Q: What surface does this minibinder cover on its target, a PilT protein domain protein from Bacillota?

The target sequence is: MIKVFDAYAVLCWMQEEPGASYIEDLMEKAEKGSLDIRISAINIGEVVYRLIKVGREQDAALFMSDVTRHVFPWKVMPATNARVWEAARLKGRYSISYADAFVLALANETRGEIVTRDPEILEACEHGGFTLDPFAKGDRF

The 64-residue starting binder is: VDEELVEAFAEQAKEEGALEPLIPALRAQIAKDKAEGDTSEESKEGIAFLEELLERIEEELAKQ

A model of the two together, with the target as the first chain:
């Protein structure tokens, strides 16, 4: 089973927001090889810049160190030309950010479940035939 | 060193106006990683990546 993380899922886990333990369980399963977690390099960059934007540059530097040391049990998917074109198509169809479009592009490519609570991604998924991981339901867990 | 990822992070930092504040954070993290004394290939790659990113950010800042 393939899960697609966005920056929301990563930041939720890092900052121990509501639902962080669910994300940690997914990451433990991926570490043991029973789950496949993928994230776009664009969304990795989004995590970095969101930390910078709120004045947490040291946390951003640590995150970059951990990503390059392969500490996390996810696969970082490069922004290939094919993925850039698919993201552009999706951004033109849905009211989403550029970074969100890469989440949707990976979900299309992998048929994976999107792990997020980002309202724009949730709305696109209601109309776009994407599958959401149960994390999206929030308080029901 | 993943040069595509270095370029992507540097461009994102530039677009967000974060080139300057990222410099001391990267220097601190590099120093911390080196002080751990981990000689693994992963640690070497991580340090090399951060050093390359720092250099690229400094180059971009110098253009302004």
């Amino acid at each position: 089973m393939i899960k697609v993380f966005d920056a929301y899922a990563v930041l939720c886990w890092m900052q121990e927001e509501p639902g962080a333990s669910y994300i940690e369980d997914l990451m433990e399963k991926a570490e043991k090889g029973s789950l496949d977690i993928r994230i776009s390099a664009i969304n990795i960059g989004e995590v970095v810049y969101r930390l910078i934007k709120v004045g947490r540059e040291q946390d951003a530097a640590l995150f970059m160190s951990d990503v390059t040391r392969h500490v996390f049990p996810w696969k970082v998917m490069p922004a290939t030309n094919a993925r850039v074109w698919e993201a552009a198509r999706l951004k033109g169809r849905y009211s989403i950010s550029y970074a969100d479009a890469f989440v949707l592009a990976l979900a299309n490519e992998t048929r994976g479940e999107i792990v997020t609570r980002d309202p724009e991604i949730l709305e696109a998924c209601e109309h776009g035939g994407f599958t959401l991981d149960p994390f999206a339901k929030g308080d029901r867990f | 060193v993943d040069e595509e990822l270095v370029e992507a992070f540097a461009e994102q930092a530039k677009e967000e106006g974060a080139l300057e504040p990222l410099i001391p954070a990267l220097r601190a993290q590099i120093a911390k990683d080196k002080a751990e004394g981990d000689t693994s290939e992963e640690s070497k790659e991580g340090i090399a990546f951060l050093e390359e990113l720092l250099e690229r950010i400094e180059e971009e800042l110098a253009k302004q």

A: It covers a mostly helical face, where the target's nonpolar V48, I52 and M64 are joined by Y49 and by polar residues such as E57, S65 and R69. All three binder helices meet this surface. The structures, and every verdict on whether a mutation strengthens, weakens or maintains binding, are computed rather than measured.

Q: What happens with E16->W in the binder?

A: The variant is inferior to the start by the score. E16, in helix 1, rests against the target's Y49, but with tryptophan there the binder has no reliable predicted placement. The large ring may be hard to accommodate.

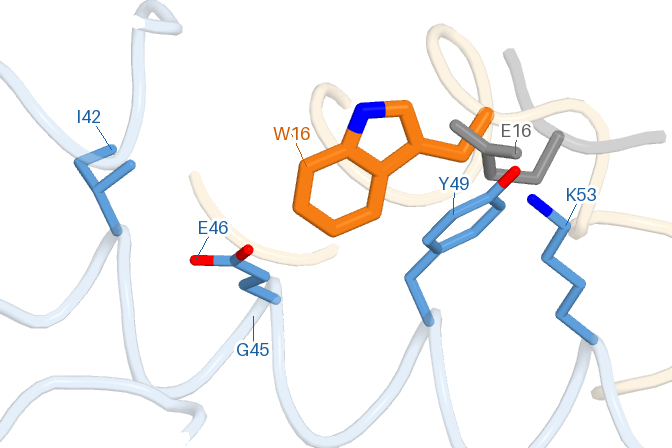
E16->W is shown with the old side chain in gray, the new one in orange, and target residues including E46, Y49 and K53 in blue. The close-ups each come from a single predicted structure, whose polar contacts are dashed; the text goes by what most predictions agree on, which may be fewer bonds.

Q: And F49->M/L50->A?

A: By the score, this pair is inferior to the start. These helix 3 residues originally cover the target's T68 and S65, respectively, and the mutated binder cannot be placed with confidence. Lost nonpolar bulk is a plausible cause, though neither mutation is isolated.

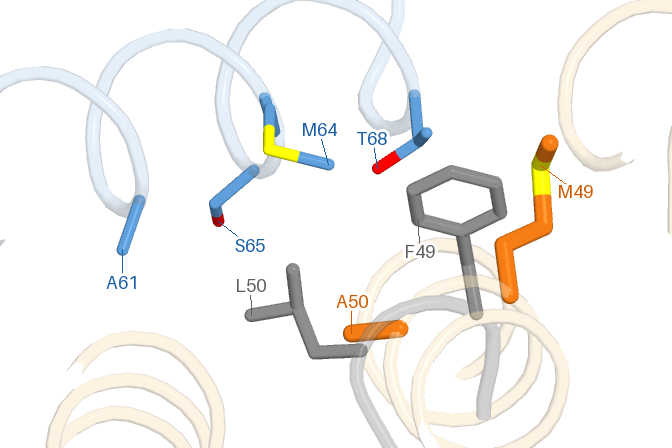
F49->M/L50->A appears with target residues A61, M64, S65 and T68.

Q: How does F9->L fare?

A: It is about level with the start, so F9 stays. In helix 1, phenylalanine touches the target's G45, V48 and M64. Leucine keeps the latter two, and the binder's F49 now also reaches M64, so a smaller hydrophobic side chain seems adequate.

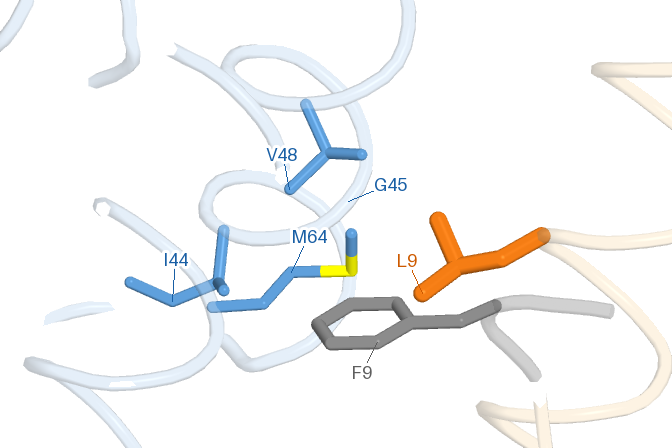
F9->L is drawn beside target residues I44, G45, V48 and M64.

Q: What about A18->F?

A: That is inferior to the start by the score. The alanine, in helix 2, sits against the target's I52, while phenylalanine leaves the binding arrangement uncertain. A spot that suits a methyl group may lack room for a ring.

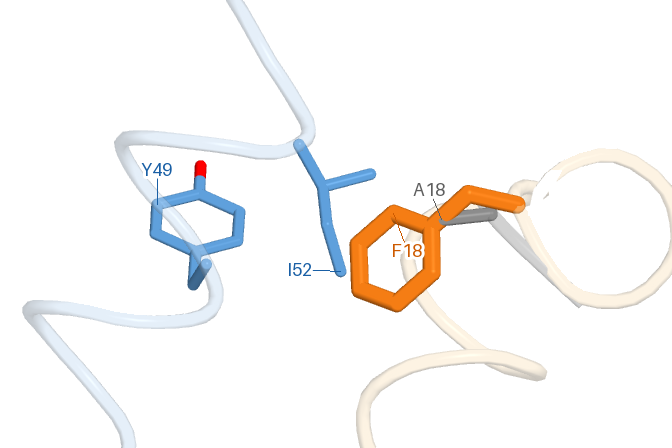
A18->F is shown near target residues Y49 and I52.

Q: What does L22->R/L53->K do?

A: It makes the design far inferior to the start by the score. The binder's L22 in helix 2 meets the target's I52, and its L53 in helix 3 meets the target's M64. No dependable complex emerges for the variant. Burying charges against these nonpolar partners is probably costly, though the two effects cannot be separated.

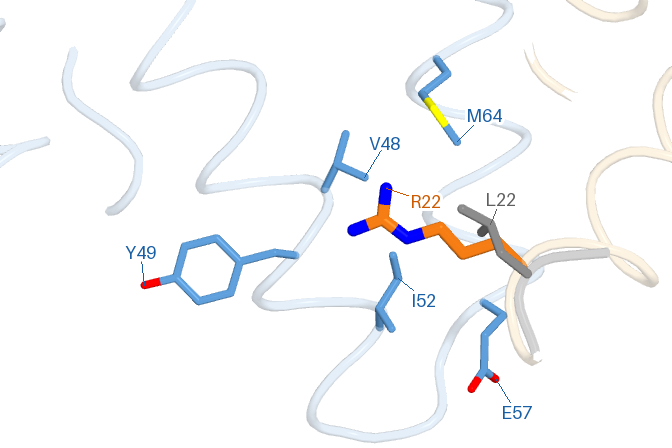
L22->R is overlaid on the earlier design's pose, with target residues including V48, I52 and M64.

Q: How about A25->G/S43->R?

A: This variant is far inferior to the start by the score. A25, in helix 2, lies against the target's E57 and Q58, while S43, in helix 3, only grazes the target's R69. The new contacts cannot be predicted reliably. Glycine could loosen the helix, and arginine could repel R69.

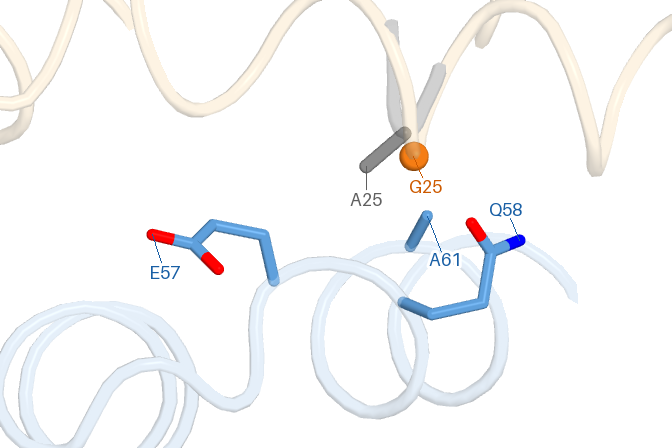
A25->G is laid onto the earlier design's pose beside target residues E57, Q58 and A61.

Q: And E42->M/F49->D?

A: The score is about unchanged, and the pair is not kept. Both helix 3 positions retain their target partners, R69 for position 42 and T68 for position 49. The binder's E4, L5 and P21 also pick up the target's P78, A41 and I52, respectively. In this combination, the ring at position 49 appears dispensable.

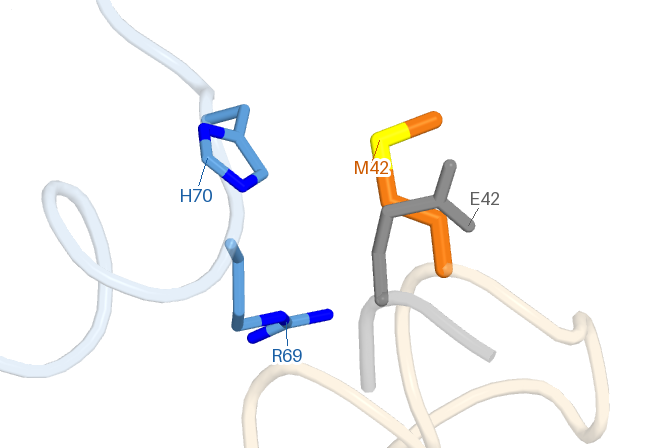
E42->M appears beside target residues R69 and H70.

Q: What comes of E16->A/Q29->D?

A: The result is inferior to the start by the score. Beforehand, the binder's E16 touches the target's Y49, and Q29 in helix 2 spans the target's A61, L62 and S65. Afterward, the binder's position is unclear. Both replacements are shorter, so either may fail to reach its partners.

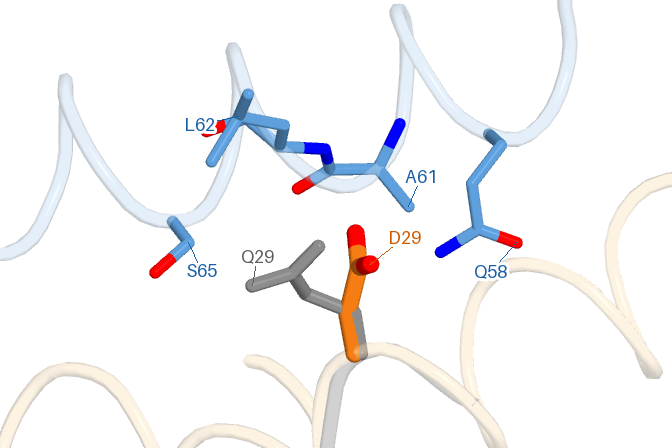
Q29->D is superimposed on the earlier design's pose with target residues Q58, A61, L62 and S65.

Q: How does A8->Y compare?

A: It roughly ties with the start and is left behind. A8, in helix 1, has no consistent target contact. Tyrosine lies against the target's I42 and G45 and hydrogen-bonds to the I42 backbone. Why these additions bring no benefit is not evident.

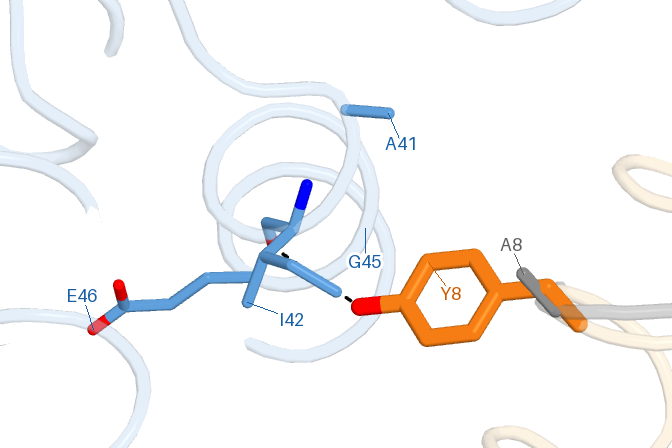
A8->Y is shown with target residues A41, I42, G45 and E46.

Q: What about L50->F?

A: By the score, it is far inferior to the start. Leucine in helix 3 rests on the target's S65, whereas phenylalanine yields no trustworthy arrangement. Both are hydrophobic, so the problem is probably the ring's size or shape.

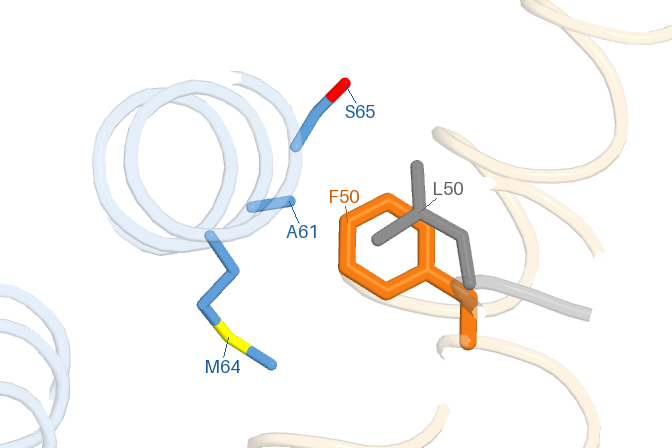
L50->F is drawn with target residues A61, M64 and S65.

Q: And I57->L?

A: It is on a par with the start, which remains the best design so far. Neither side chain at this helix 3 position holds a target contact, which may explain why the conservative swap matters little.

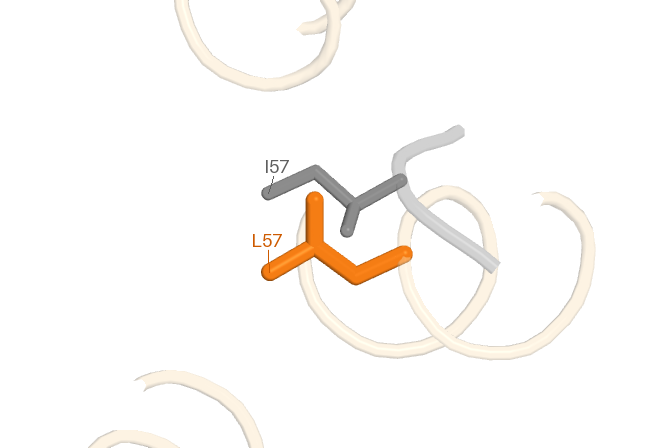
I57->L is shown with no target residue close enough to draw.

Q: What happens with L5->W/Q12->I?

A: This variant is superior by the score and becomes the best design so far. In helix 1, L5 only brushes the target's A41, while tryptophan settles against both A41 and I44. Isoleucine keeps glutamine's contact with the target's Y49, and the binder's E16 gains the target's I52. The broad indole may cover more nonpolar surface, and isoleucine may suit the tyrosine ring, but neither can be credited alone.

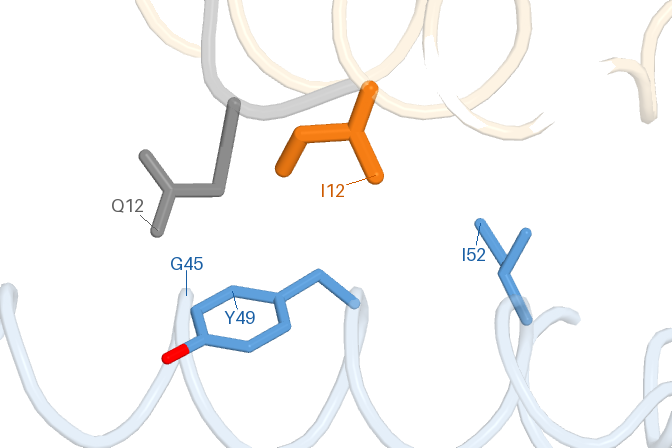
Q12->I appears with target residues G45, Y49 and I52.

Q: What does adding A8->M/P21->K do?

A: It gives a design superior by the score to the best so far, and both mutations carry forward. M8, in helix 1, lightly touches the target's A41 and G45, where alanine has no lasting contact. K21, in helix 2, meets the target's E57 as proline does. The binder's I12 gains the target's G45 and its L22 gains the target's M64, while its E42 loses the target's R69. Lysine may complement the nearby negative charge, though no salt bridge is predicted and methionine could also contribute.

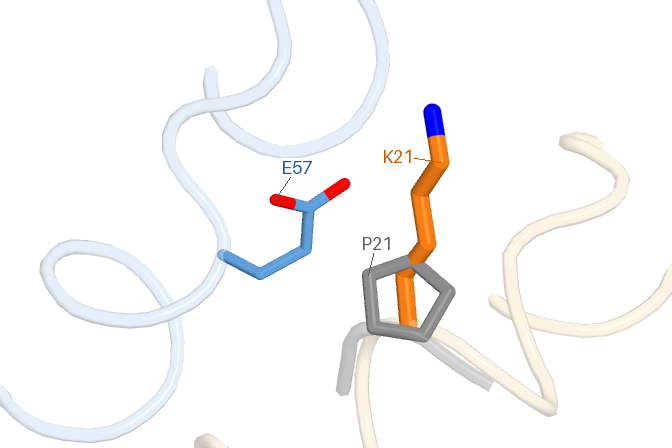
P21->K is shown beside target residue E57.

Q: How does G46->A fare on that design?

A: It is superior by the score, making it the best design so far. Glycine in helix 3 scarcely reaches the target's T68 and R69, whereas alanine sits against both, and the binder's E42 regains R69. The added methyl probably fills a small gap, and it may also steady the helix.

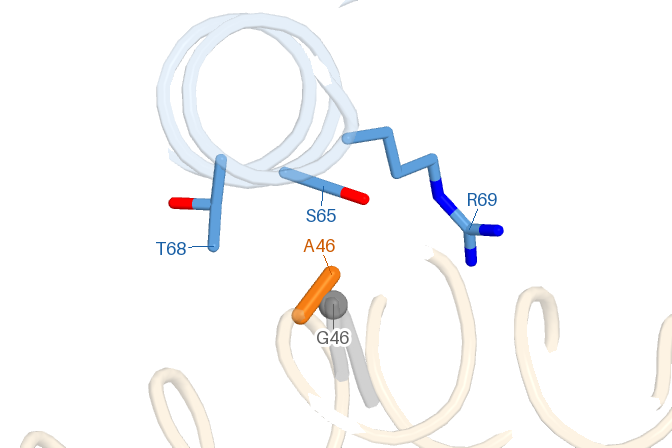
G46->A is drawn with target residues S65, T68 and R69.

Q: What about E4->N/L22->F?

A: The pair is inferior by the score to the best design so far. In helix 1, E4 has no steady partner, while asparagine touches the target's I42 and A79 and hydrogen-bonds to the A79 backbone. Binder position 22 goes from touching the target's E57 and M64 to touching I52, E57, A60 and A61.

Elsewhere, the target's M64 gains the binder's W5 and L50 but loses its F9, and the binder's W5 and I12 lose the target's V76 and G45, respectively. The rearrangement may disturb the seating of helix 1, and either mutation could be responsible.

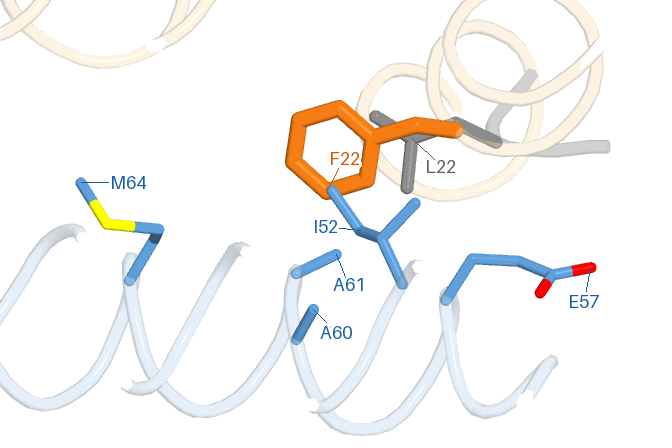
L22->F appears among target residues I52, E57, A60, A61 and M64.

Q: And E16->Q?

A: By the score, it is inferior to the best design so far. Glutamate here touches the target's I52. Glutamine keeps that contact, adds the target's Y49 and hydrogen-bonds to its backbone, so the contacts do not explain the decline. The negative charge may matter, since the tryptophan and alanine variants also remove it and also fall behind.

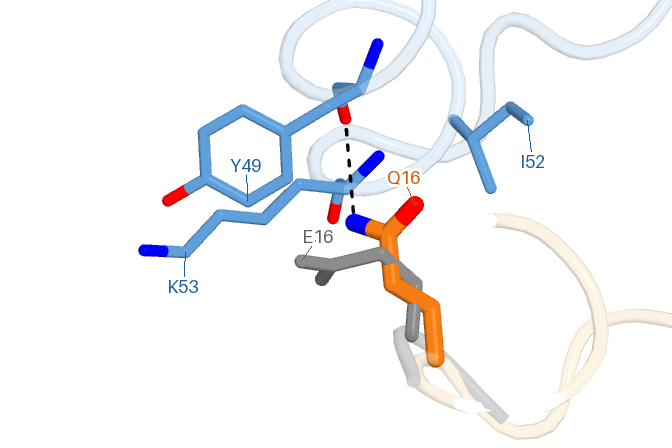
E16->Q is shown with target residues Y49, I52 and K53.

Q: How does L22->F/L53->V do?

A: It is inferior by the score, leaving the best design so far in place. F22 keeps leucine's target partners E57 and M64 and adds I52, A60 and A61. Valine, like L53, touches the target's M64, as the binder's F49 and L50 now do too. The binder's E16 gains the target's K53, but its I12 loses the target's G45. Both F22 variants share that loss, suggesting that the ring nudges helix 1, although neither isolates it.

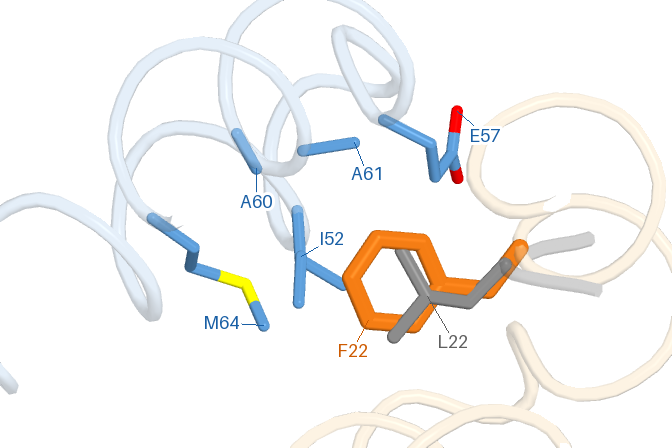
L22->F is drawn against target residues I52, E57, A60, A61 and M64.

Q: Which design comes out best overall?

A: The one carrying L5->W/A8->M/Q12->I/P21->K/G46->A. It is far superior to the start by the score, and its interface is predicted with confidence.

Its sequence is: VDEEWVEMFAEIAKEEGALEKLIPALRAQIAKDKAEGDTSEESKEAIAFLEELLERIEEELAKQ

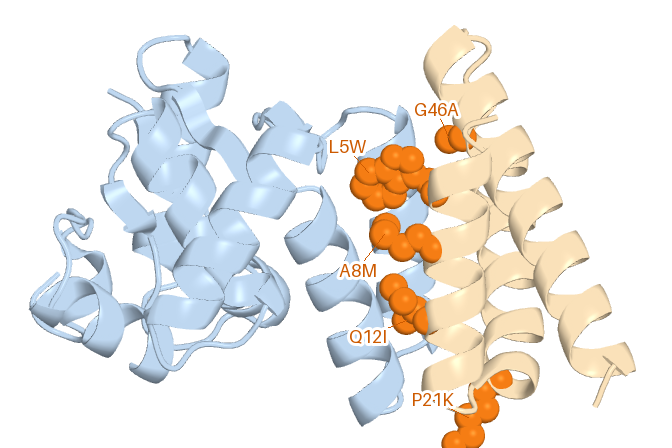
The whole final complex shows the target in pale blue, the binder in pale orange, and the side chains that differ from the start as orange spheres.

Q: What does this target want from a binder?

A: The predictions favor a nonpolar face on helix 1: W5 against the target's A41, I44 and V76, phenylalanine or leucine at position 9 against its V48 and M64, and I12 against its G45 and Y49. They also favor keeping glutamate at binder position 16 and leucines at 22, 50 and 53, the leucines gathering around the target's M64 and S65. The binder's W5 with I12, and M8 with K21, are supported only as pairs.

Alanine is favored at binder positions 18, 25 and 46, with the clearest gain at 46. Polar residues complete the modelled interface: the binder's K21 meets the target's E57, its Q29 hydrogen-bonds to the target's Q58, and its D33 to the target's S65. The target's R69 takes a salt bridge from the binder's D33 and a hydrogen bond from its S43.

The predictions disfavor aromatic rings at binder positions 16, 18 and 50, and probably 22. They also disfavor positive charges at 22 and 53 together, and glycine at 25 combined with arginine at 43. Extra contacts alone do not ensure stronger predicted binding, so side chains should match the space and chemistry available.